# Fitting a minibinder to a charged patch on a GntR regulator

How do you grip a surface where long, positively charged side chains sit beside exposed hydrophobic ones and small polar groups? A binder has to cover the greasy parts while compensating each polar group for the water it displaces. That is the problem posed by this mostly helical site on a GntR-family transcriptional regulator from Bacillota.

Target sequence: MEILISYQSKDPIYIQIVSQIKKLVLDGKLKHGDSIPAMRSLAKDLNVSVITVQKAYEILRDEGFLNTVVGKGTFVEMPEMHDLKINQKANLITKIDETIKFAYINGFNSDEFLDLVNLQVKLFDDMRKEK

Starting binder: SDEESEEEARELFRKIIEIYRRNGLEPEGLEEVLEEPESAEELMEDLGKDANDIEPLVLPEVEDEDDRFRLWALLSLARDLVREYEREERRRRR

Predicted starting complex, target first:
């Protein structure tokens, strides 16, 4: 399993690990049922703390990309596309909450915020349909 | 000695793991460190890296205030032990 850590990236190391494992799973380079390295083994290979690797594995398990069987290890899981969307819904809600707070602090009311969201969605949809 | 340093590091790991368990945190990664044979040097490297990451990533999740203080103190002791070990290593190389 090849993971490349960038210390120049603005992303925390555990986010980089999460993203690259997700990509390997989605590209088919890690398949459903494949064994994932023990946390310490990956930590040694990447020269990072086991705390960082465990954080990455916890995120991947929460998002449905990994499954742990007690006494047997951690394995790749290929969630159905519907399950992926459900897991990402919570992340999307968090981002929306942050954006709403930003808008209200800066003096936008609910109607103004919703108008901006509708406009931006329409602009994005129009750009996507052109391709 | 390396044997004394190794045992001190293992004891700190055990105490950190106890705090994890009392607070419903998963000590799986730390347990893997203790279960594998390691040199004193490897244990000190692990301890230093782990203490530096536990503080921002784990310490805020410890809801019990007394255990949060105990964990903070253990991380301070861990960094001190690593610092002392590294100073002794430099002396041996000269």
């Amino acid at each position: 399993m090849e993971i490349l850590i960038s210390y120049q990236s603005k992303d925390p190391i555990y986010i980089q690990i999460v993203s690259q494992i997700k990509k390997l799973v989605l590209d088919g380079k890690l398949k459903h049922g494949d064994s994932i390295p023990a946390m310490r083994s990956l930590a040694k290979d990447l020269n990072v703390s086991v705390i960082t690797v465990q954080k990455a594995y916890e995120i991947l398990r929460d998002e449905g990309f990994l499954n742990t069987v007690v006494g047997k290890g951690t394995f790749v899981e290929m969630p159905e596309m519907h399950d992926l969307k459900i897991n990402q819904k919570a992340n999307l809600i968090t981002k929306i909450d942050e954006t709403i707070k930003f808008a209200y602090i800066n003096g936008f009311n609910s109607d103004e915020f919703l108008d901006l969201v509708n406009l931006q969605v329409k602009l994005f949809d129009d750009m996507r349909k052109e391709k | 000695s390396d044997e004394e340093s190794e045992e001190e590091a293992r004891e700190l790991f055990r105490k950190i793991i106890e705090i994890y368990r009392r607070n419903g945190l998963e000590p799986e990664g730390l347990e893997e460190v203790l279960e594998e044979p390691e040199s004193a040097e490897e244990l000190m490297e692990d301890l230093g890296k782990d203490a530096n990451d536990i503080e921002p990533l784990v310490l805020p999740e410890v809801e019990d205030e007394d255990d949060r203080f105990r964990l903070w103190a253990l991380l301070s002791l861990a960094r001190d032990l690593v610092r002392e070990y590294e100073r002794e290593e430099r002396r041996r190389r000269r």

Every structure here is predicted, and every binding outcome is inferred from those models rather than measured.

Initially, binder residues E36, E38 and D46 form salt bridges with target R40, while binder L30 and I54 rest against target I51. Each candidate makes replacements in the template, meaning the best design so far, and is compared with it.

## E38→F and D50→S

Together, E38→F and D50→S are predicted to weaken binding greatly. In the template, E38 pairs with target R40, and D50 hydrogen-bonds to the backbone of target V50. Both carboxylates disappear, and the candidate cannot be placed reliably on the target. Either loss could be responsible.

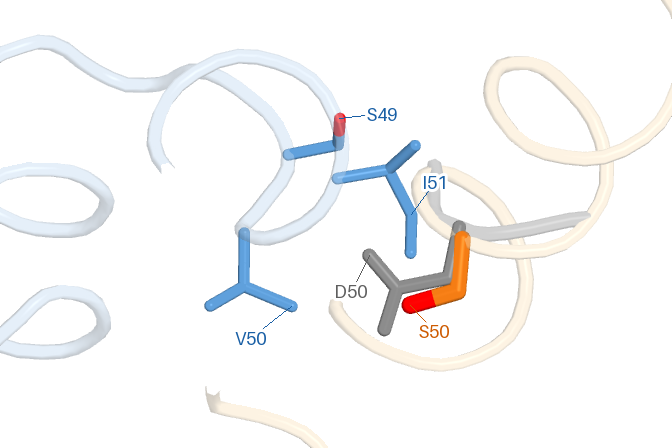
D50→S overlaid on the template's pose near target S49, V50 and I51, with the old side chain gray, the new one orange and target residues blue. Dashes in these pictures mark polar contacts in a single prediction; a bond that most other predictions lack is treated as absent in the text.

## E26→D, P27→K and V33→A

The combination E26→D, P27→K and V33→A underperforms badly in silico, with no dependable binding mode. Binder E26 had contacted target Q54 and R61, P27 had grazed Q54, and V33 had leaned on target R40 and V50. Lost valine packing or lost proline rigidity might matter, but the effects cannot be separated.

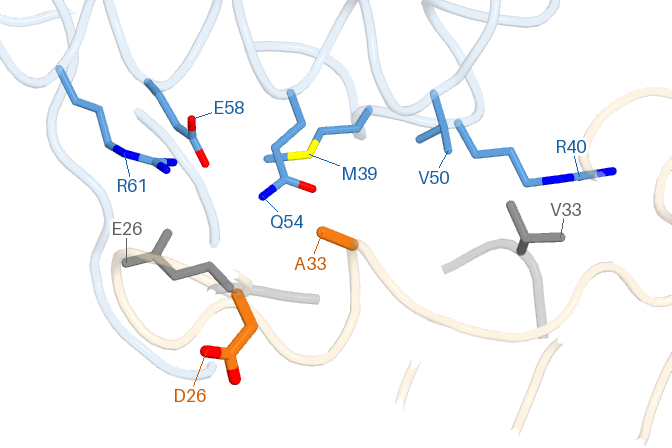
V33→A and E26→D on the template's pose, near target R40, V50, Q54 and R61.

## E28→W, E42→Y and D53→H

E28→W, E42→Y and D53→H are computed to be highly unfavorable. Binder E28 had bridged to target R61, E42 lay at the fringe, and D53 had hydrogen-bonded to target S49 and T52. Bulky rings may be poor substitutes for these acids, though no trustworthy complex emerges to show how.

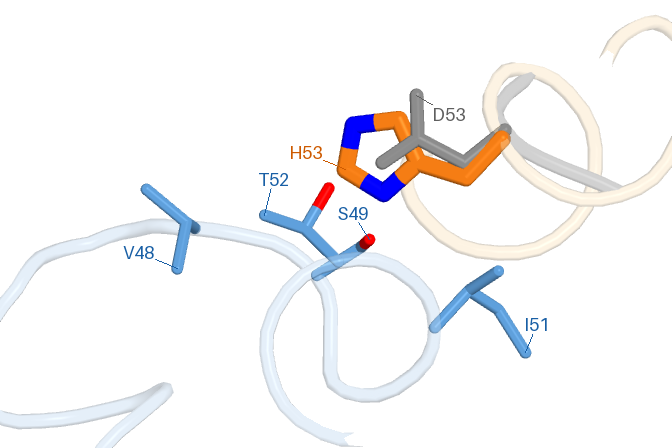
D53→H on the template's pose, beside target S49, I51 and T52.

## E38→R

With E38→R alone, predicted affinity is far lower. The binder's loop loses its salt bridge to target R40 and offers a positive charge instead. Repulsion is a reasonable inference, although the candidate's placement is uncertain.

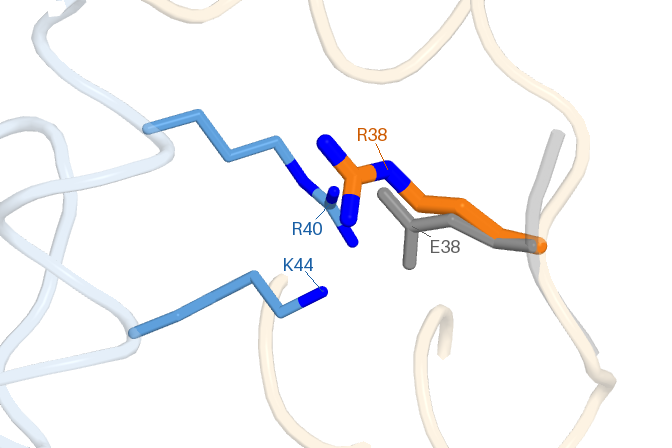
E38→R on the template's pose, near target R40 and K44.

## E26→D, P56→A and R79→I

The candidate carrying E26→D, P56→A and R79→I outperforms in silico and becomes the template. Binder D26 keeps the backbone hydrogen bond with target Q54 and stays near the like-charged E58, but the salt bridge to R61 is gone. Binder positions 56 and 79 make no lasting target contact before or after, so contacts do not explain the gain. Removing a proline from helix 3 may steady the fold.

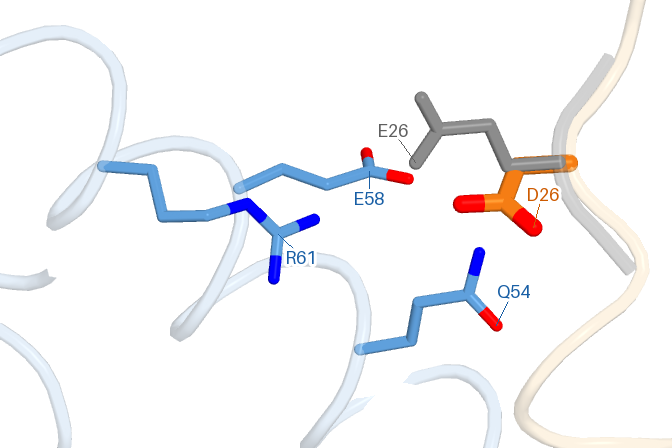
E26→D with target Q54, E58 and R61.

## Y20→F, E32→I and E38→D

Predicted affinity is lower with Y20→F, E32→I and E38→D. Binder F20 settles against target I51, and D38 pairs with target R40 and K44. However, I32 merely rests on R40, whereas E32 hydrogen-bonded to the target backbone at M39 and R40. Losing those bonds may outweigh the additions.

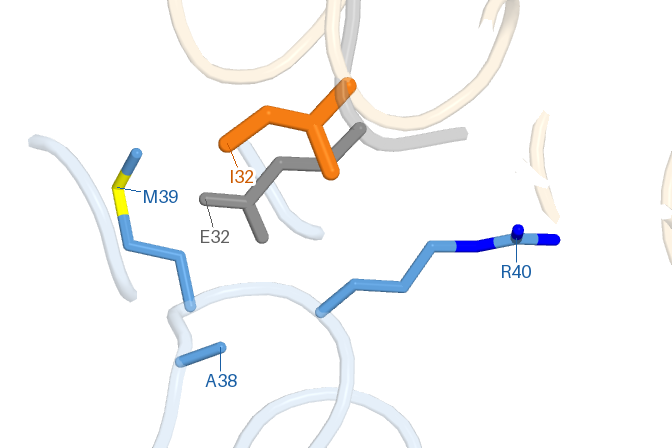
E32→I beside target A38, M39 and R40.

## E28→A

E28→A is computed to be favorable and is carried forward. In the current template, E28 lies against target M39 without its original salt bridge to R61. Alanine only brushes target M39 and Q54, so added contact is an unlikely explanation. Its preference for helices, or the removal of an unpaired charge, may help.

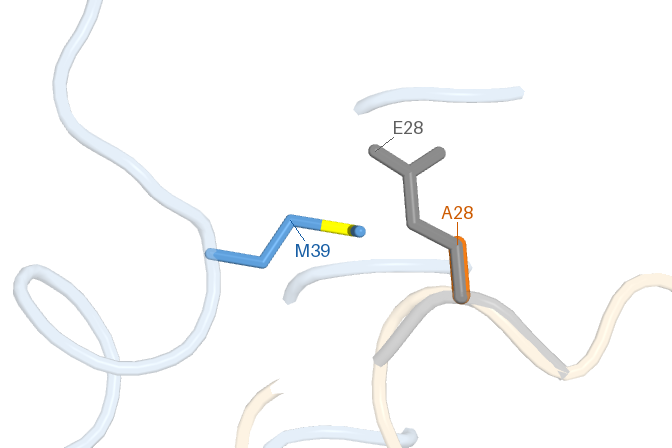
E28→A next to target M39.

## E45→D and D46→Q

E45→D with D46→Q leaves predicted affinity essentially unchanged, and the template stays. Binder Q46 trades a salt bridge with target R40 for a hydrogen bond and packing, while D45 skims target N47. Binder K49 also gains contact with target V48. These exchanges may roughly cancel.

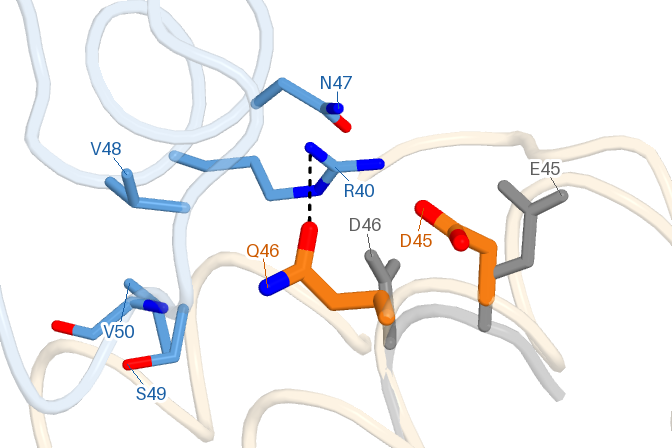
D46→Q and E45→D near target R40, N47 and V48.

## D50→N

The single replacement D50→N is predicted to weaken binding. Asparagine keeps the hydrogen bond to target V50's backbone and adds one to I51's, while binder L57 reaches target Y14. The richer contacts do not explain the result. Possibly a charged carboxylate is a better partner for backbone NH groups than a neutral amide is.

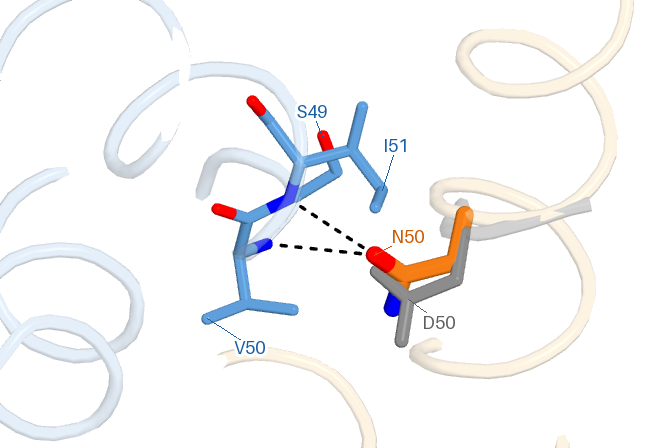
D50→N against target S49, V50 and I51.

## E8→R and P37→V

E8→R and P37→V are predicted to strengthen binding, and both join the template. Binder position 8 remains out of contact, but V37 nestles against target R40, which proline did not steadily touch. Elsewhere, binder E42 gains a salt bridge to R40, and L57 meets target Y14. Valine plausibly suits the hydrocarbon stem of arginine, although neither replacement is tested alone.

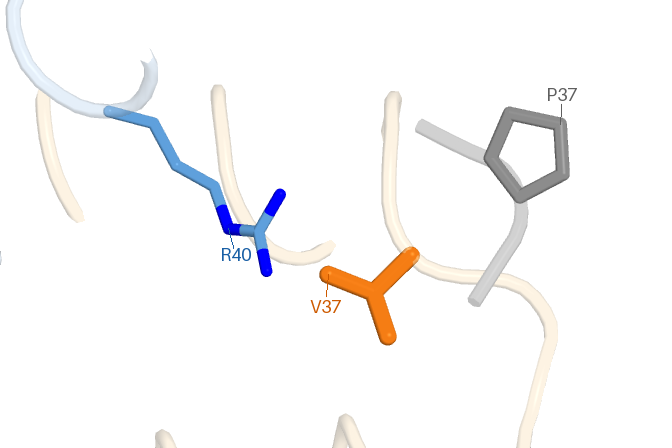
P37→V beside target R40.

## E42→A and I54→E

Pairing E42→A with I54→E is computed to be strongly unfavorable, and no convincing docked arrangement remains. Alanine cannot make E42's salt bridges to target R40 and K44, and glutamate puts a charge where I54 covered target I51. Burying that charge against hydrocarbon would probably be costly.

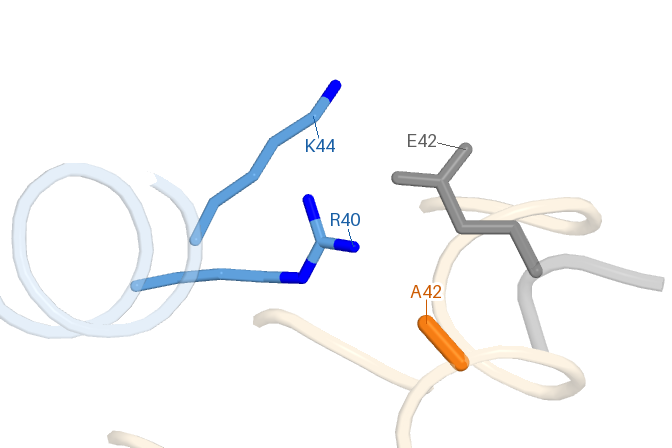
E42→A on the template's pose, near target R40 and K44.

## E32→Q, K49→Y and L57→F

Predicted affinity is much lower after E32→Q, K49→Y and L57→F. Binder Q32 still bonds to the backbone of target R40 but lets go of M39. Y49 preserves lysine's contacts with target N47 and S49, while F57 leaves target Y14 for I51 and K55. The changes at binder positions 32 and 57 look the likelier causes.

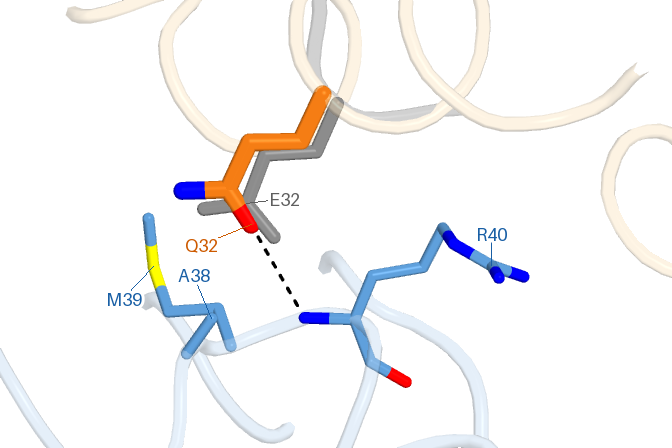
E32→Q with target A38, M39 and R40.

## E45→D and D46→Q on the current template

Applied again, E45→D and D46→Q underperform in silico. This time binder Q46 loses the salt bridge to target R40 with no hydrogen bond in exchange, and only grazes target V48 and V50. Binder L57 also loses target Y14. New packing by binder E36 and K49 apparently falls short, suggesting that a replacement's cost depends on its surroundings.

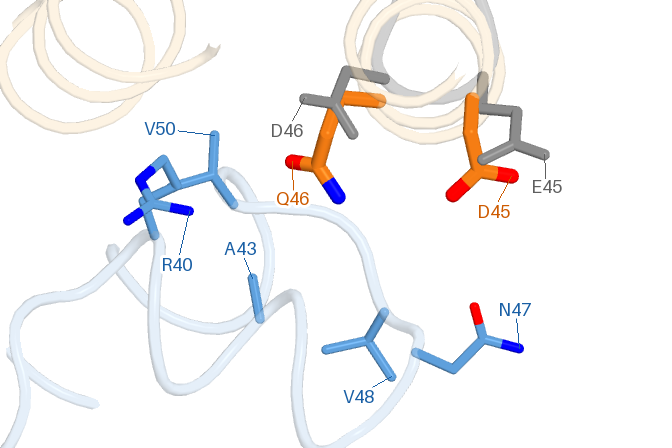
D46→Q and E45→D near target R40, N47, V48 and V50.

## L30→H, E36→R and K49→L

L30→H, E36→R and K49→L are predicted to weaken binding severely, leaving the complex ill defined. Histidine brings polarity where L30 met target I51, arginine adds positive charge near target R40, and leucine cannot reproduce K49's hydrogen bond to target N47. Any of these could contribute.

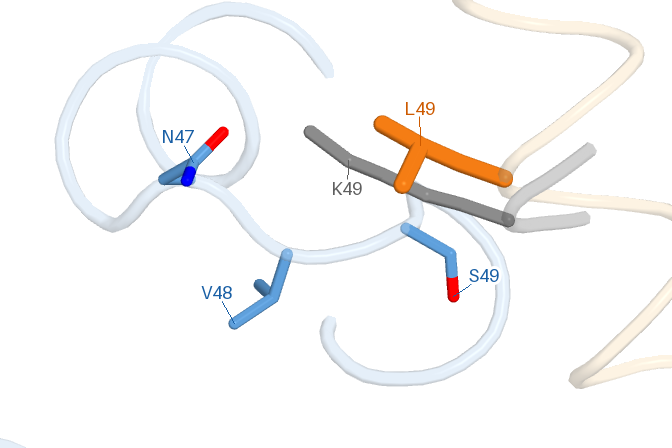
K49→L near target N47, V48 and S49.

## V33→F, E36→A and I54→L

A candidate with V33→F, E36→A and I54→L underperforms by a wide margin in silico. Binder V33 had fitted against target R40 and V50, and I54 against target I51, while E36 hardly reached R40. Positions 33 and 54 stay hydrophobic, so shape may be the problem, but there is no reliable geometry to confirm it.

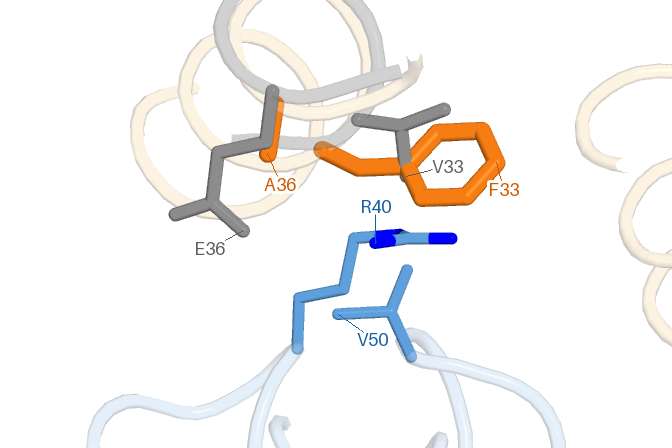
V33→F and E36→A on the template's pose, beside target R40 and V50.

## L30→V, V37→A and E42→L

The set L30→V, V37→A and E42→L is computed to be very unfavorable. The binder's smaller V30 and A37 scarcely reach target I51 and R40, respectively, and L42 forfeits the salt bridges to target R40 and K44. Binder D46 picks up K44 and E36 leans on R40, seemingly too little to compensate.

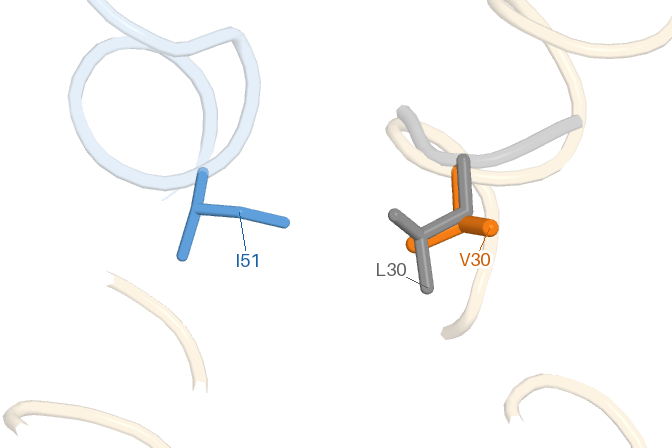
L30→V next to target I51.

## V37→T, K49→F and E61→F

With V37→T, K49→F and E61→F, predicted affinity is sharply lower. Binder T37 makes only glancing contact with target R40. F49 lies against target N47 and S49 without lysine's hydrogen bond, and F61 gives up the salt bridge to target K55. The losses may add up.

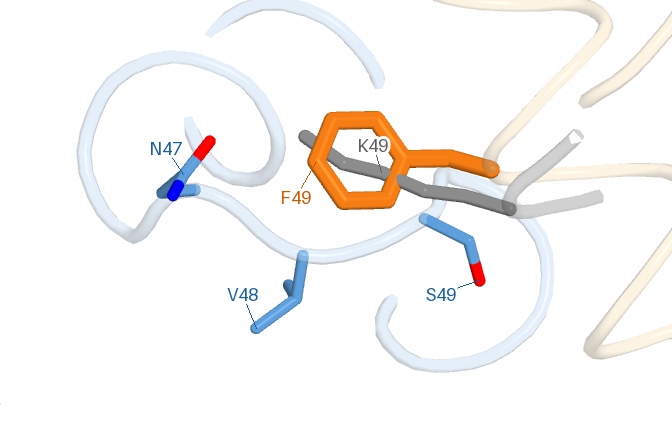
K49→F with target N47, V48 and S49.

## The design with E8→R, E26→D, E28→A, P37→V, P56→A and R79→I

The best design overall carries these six replacements. It far outperforms the starting binder in silico, and its interface is predicted with confidence.

Final binder: SDEESEERARELFRKIIEIYRRNGLDPAGLEEVLEEVESAEELMEDLGKDANDIEALVLPEVEDEDDRFRLWALLSLAIDLVREYEREERRRRR

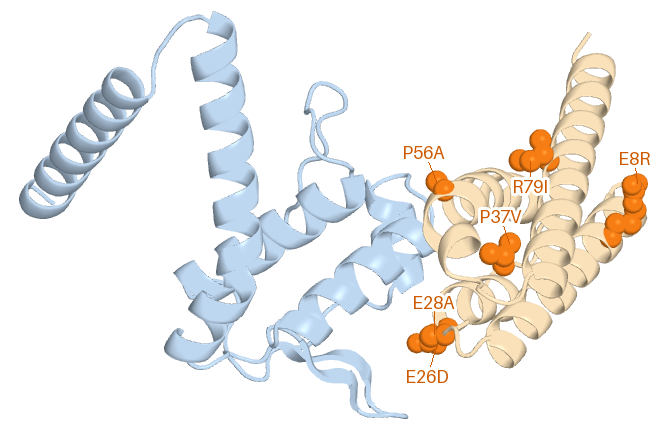
The final complex, with the target pale blue, the binder pale orange and side chains that differ from the start as orange spheres.

## What this target wants from a binder

The predictions favor meeting target R40 with both charge and packing: acids at binder positions 42 and 46, and valines at 33 and 37. Around target I51 they favor the binder's aliphatic L30 and I54, with L57 reaching target Y14.

The preferred polar contacts come from binder carboxylates E32 and D50, which bond to the target backbone, and D53, which engages target S49 and T52. Binder K49 bonds to target N47, E61 pairs with target K55, and D26 and G29 make backbone hydrogen bonds with target Q54. At binder position 28, alanine is preferred to glutamate.

Single replacements argue against arginine at binder position 38 and asparagine at 50. Grouped replacements suggest, less directly, avoiding polar or resized side chains at the hydrophobic contacts and keeping the acids that have partners. Extra contacts alone do not guarantee higher predicted affinity.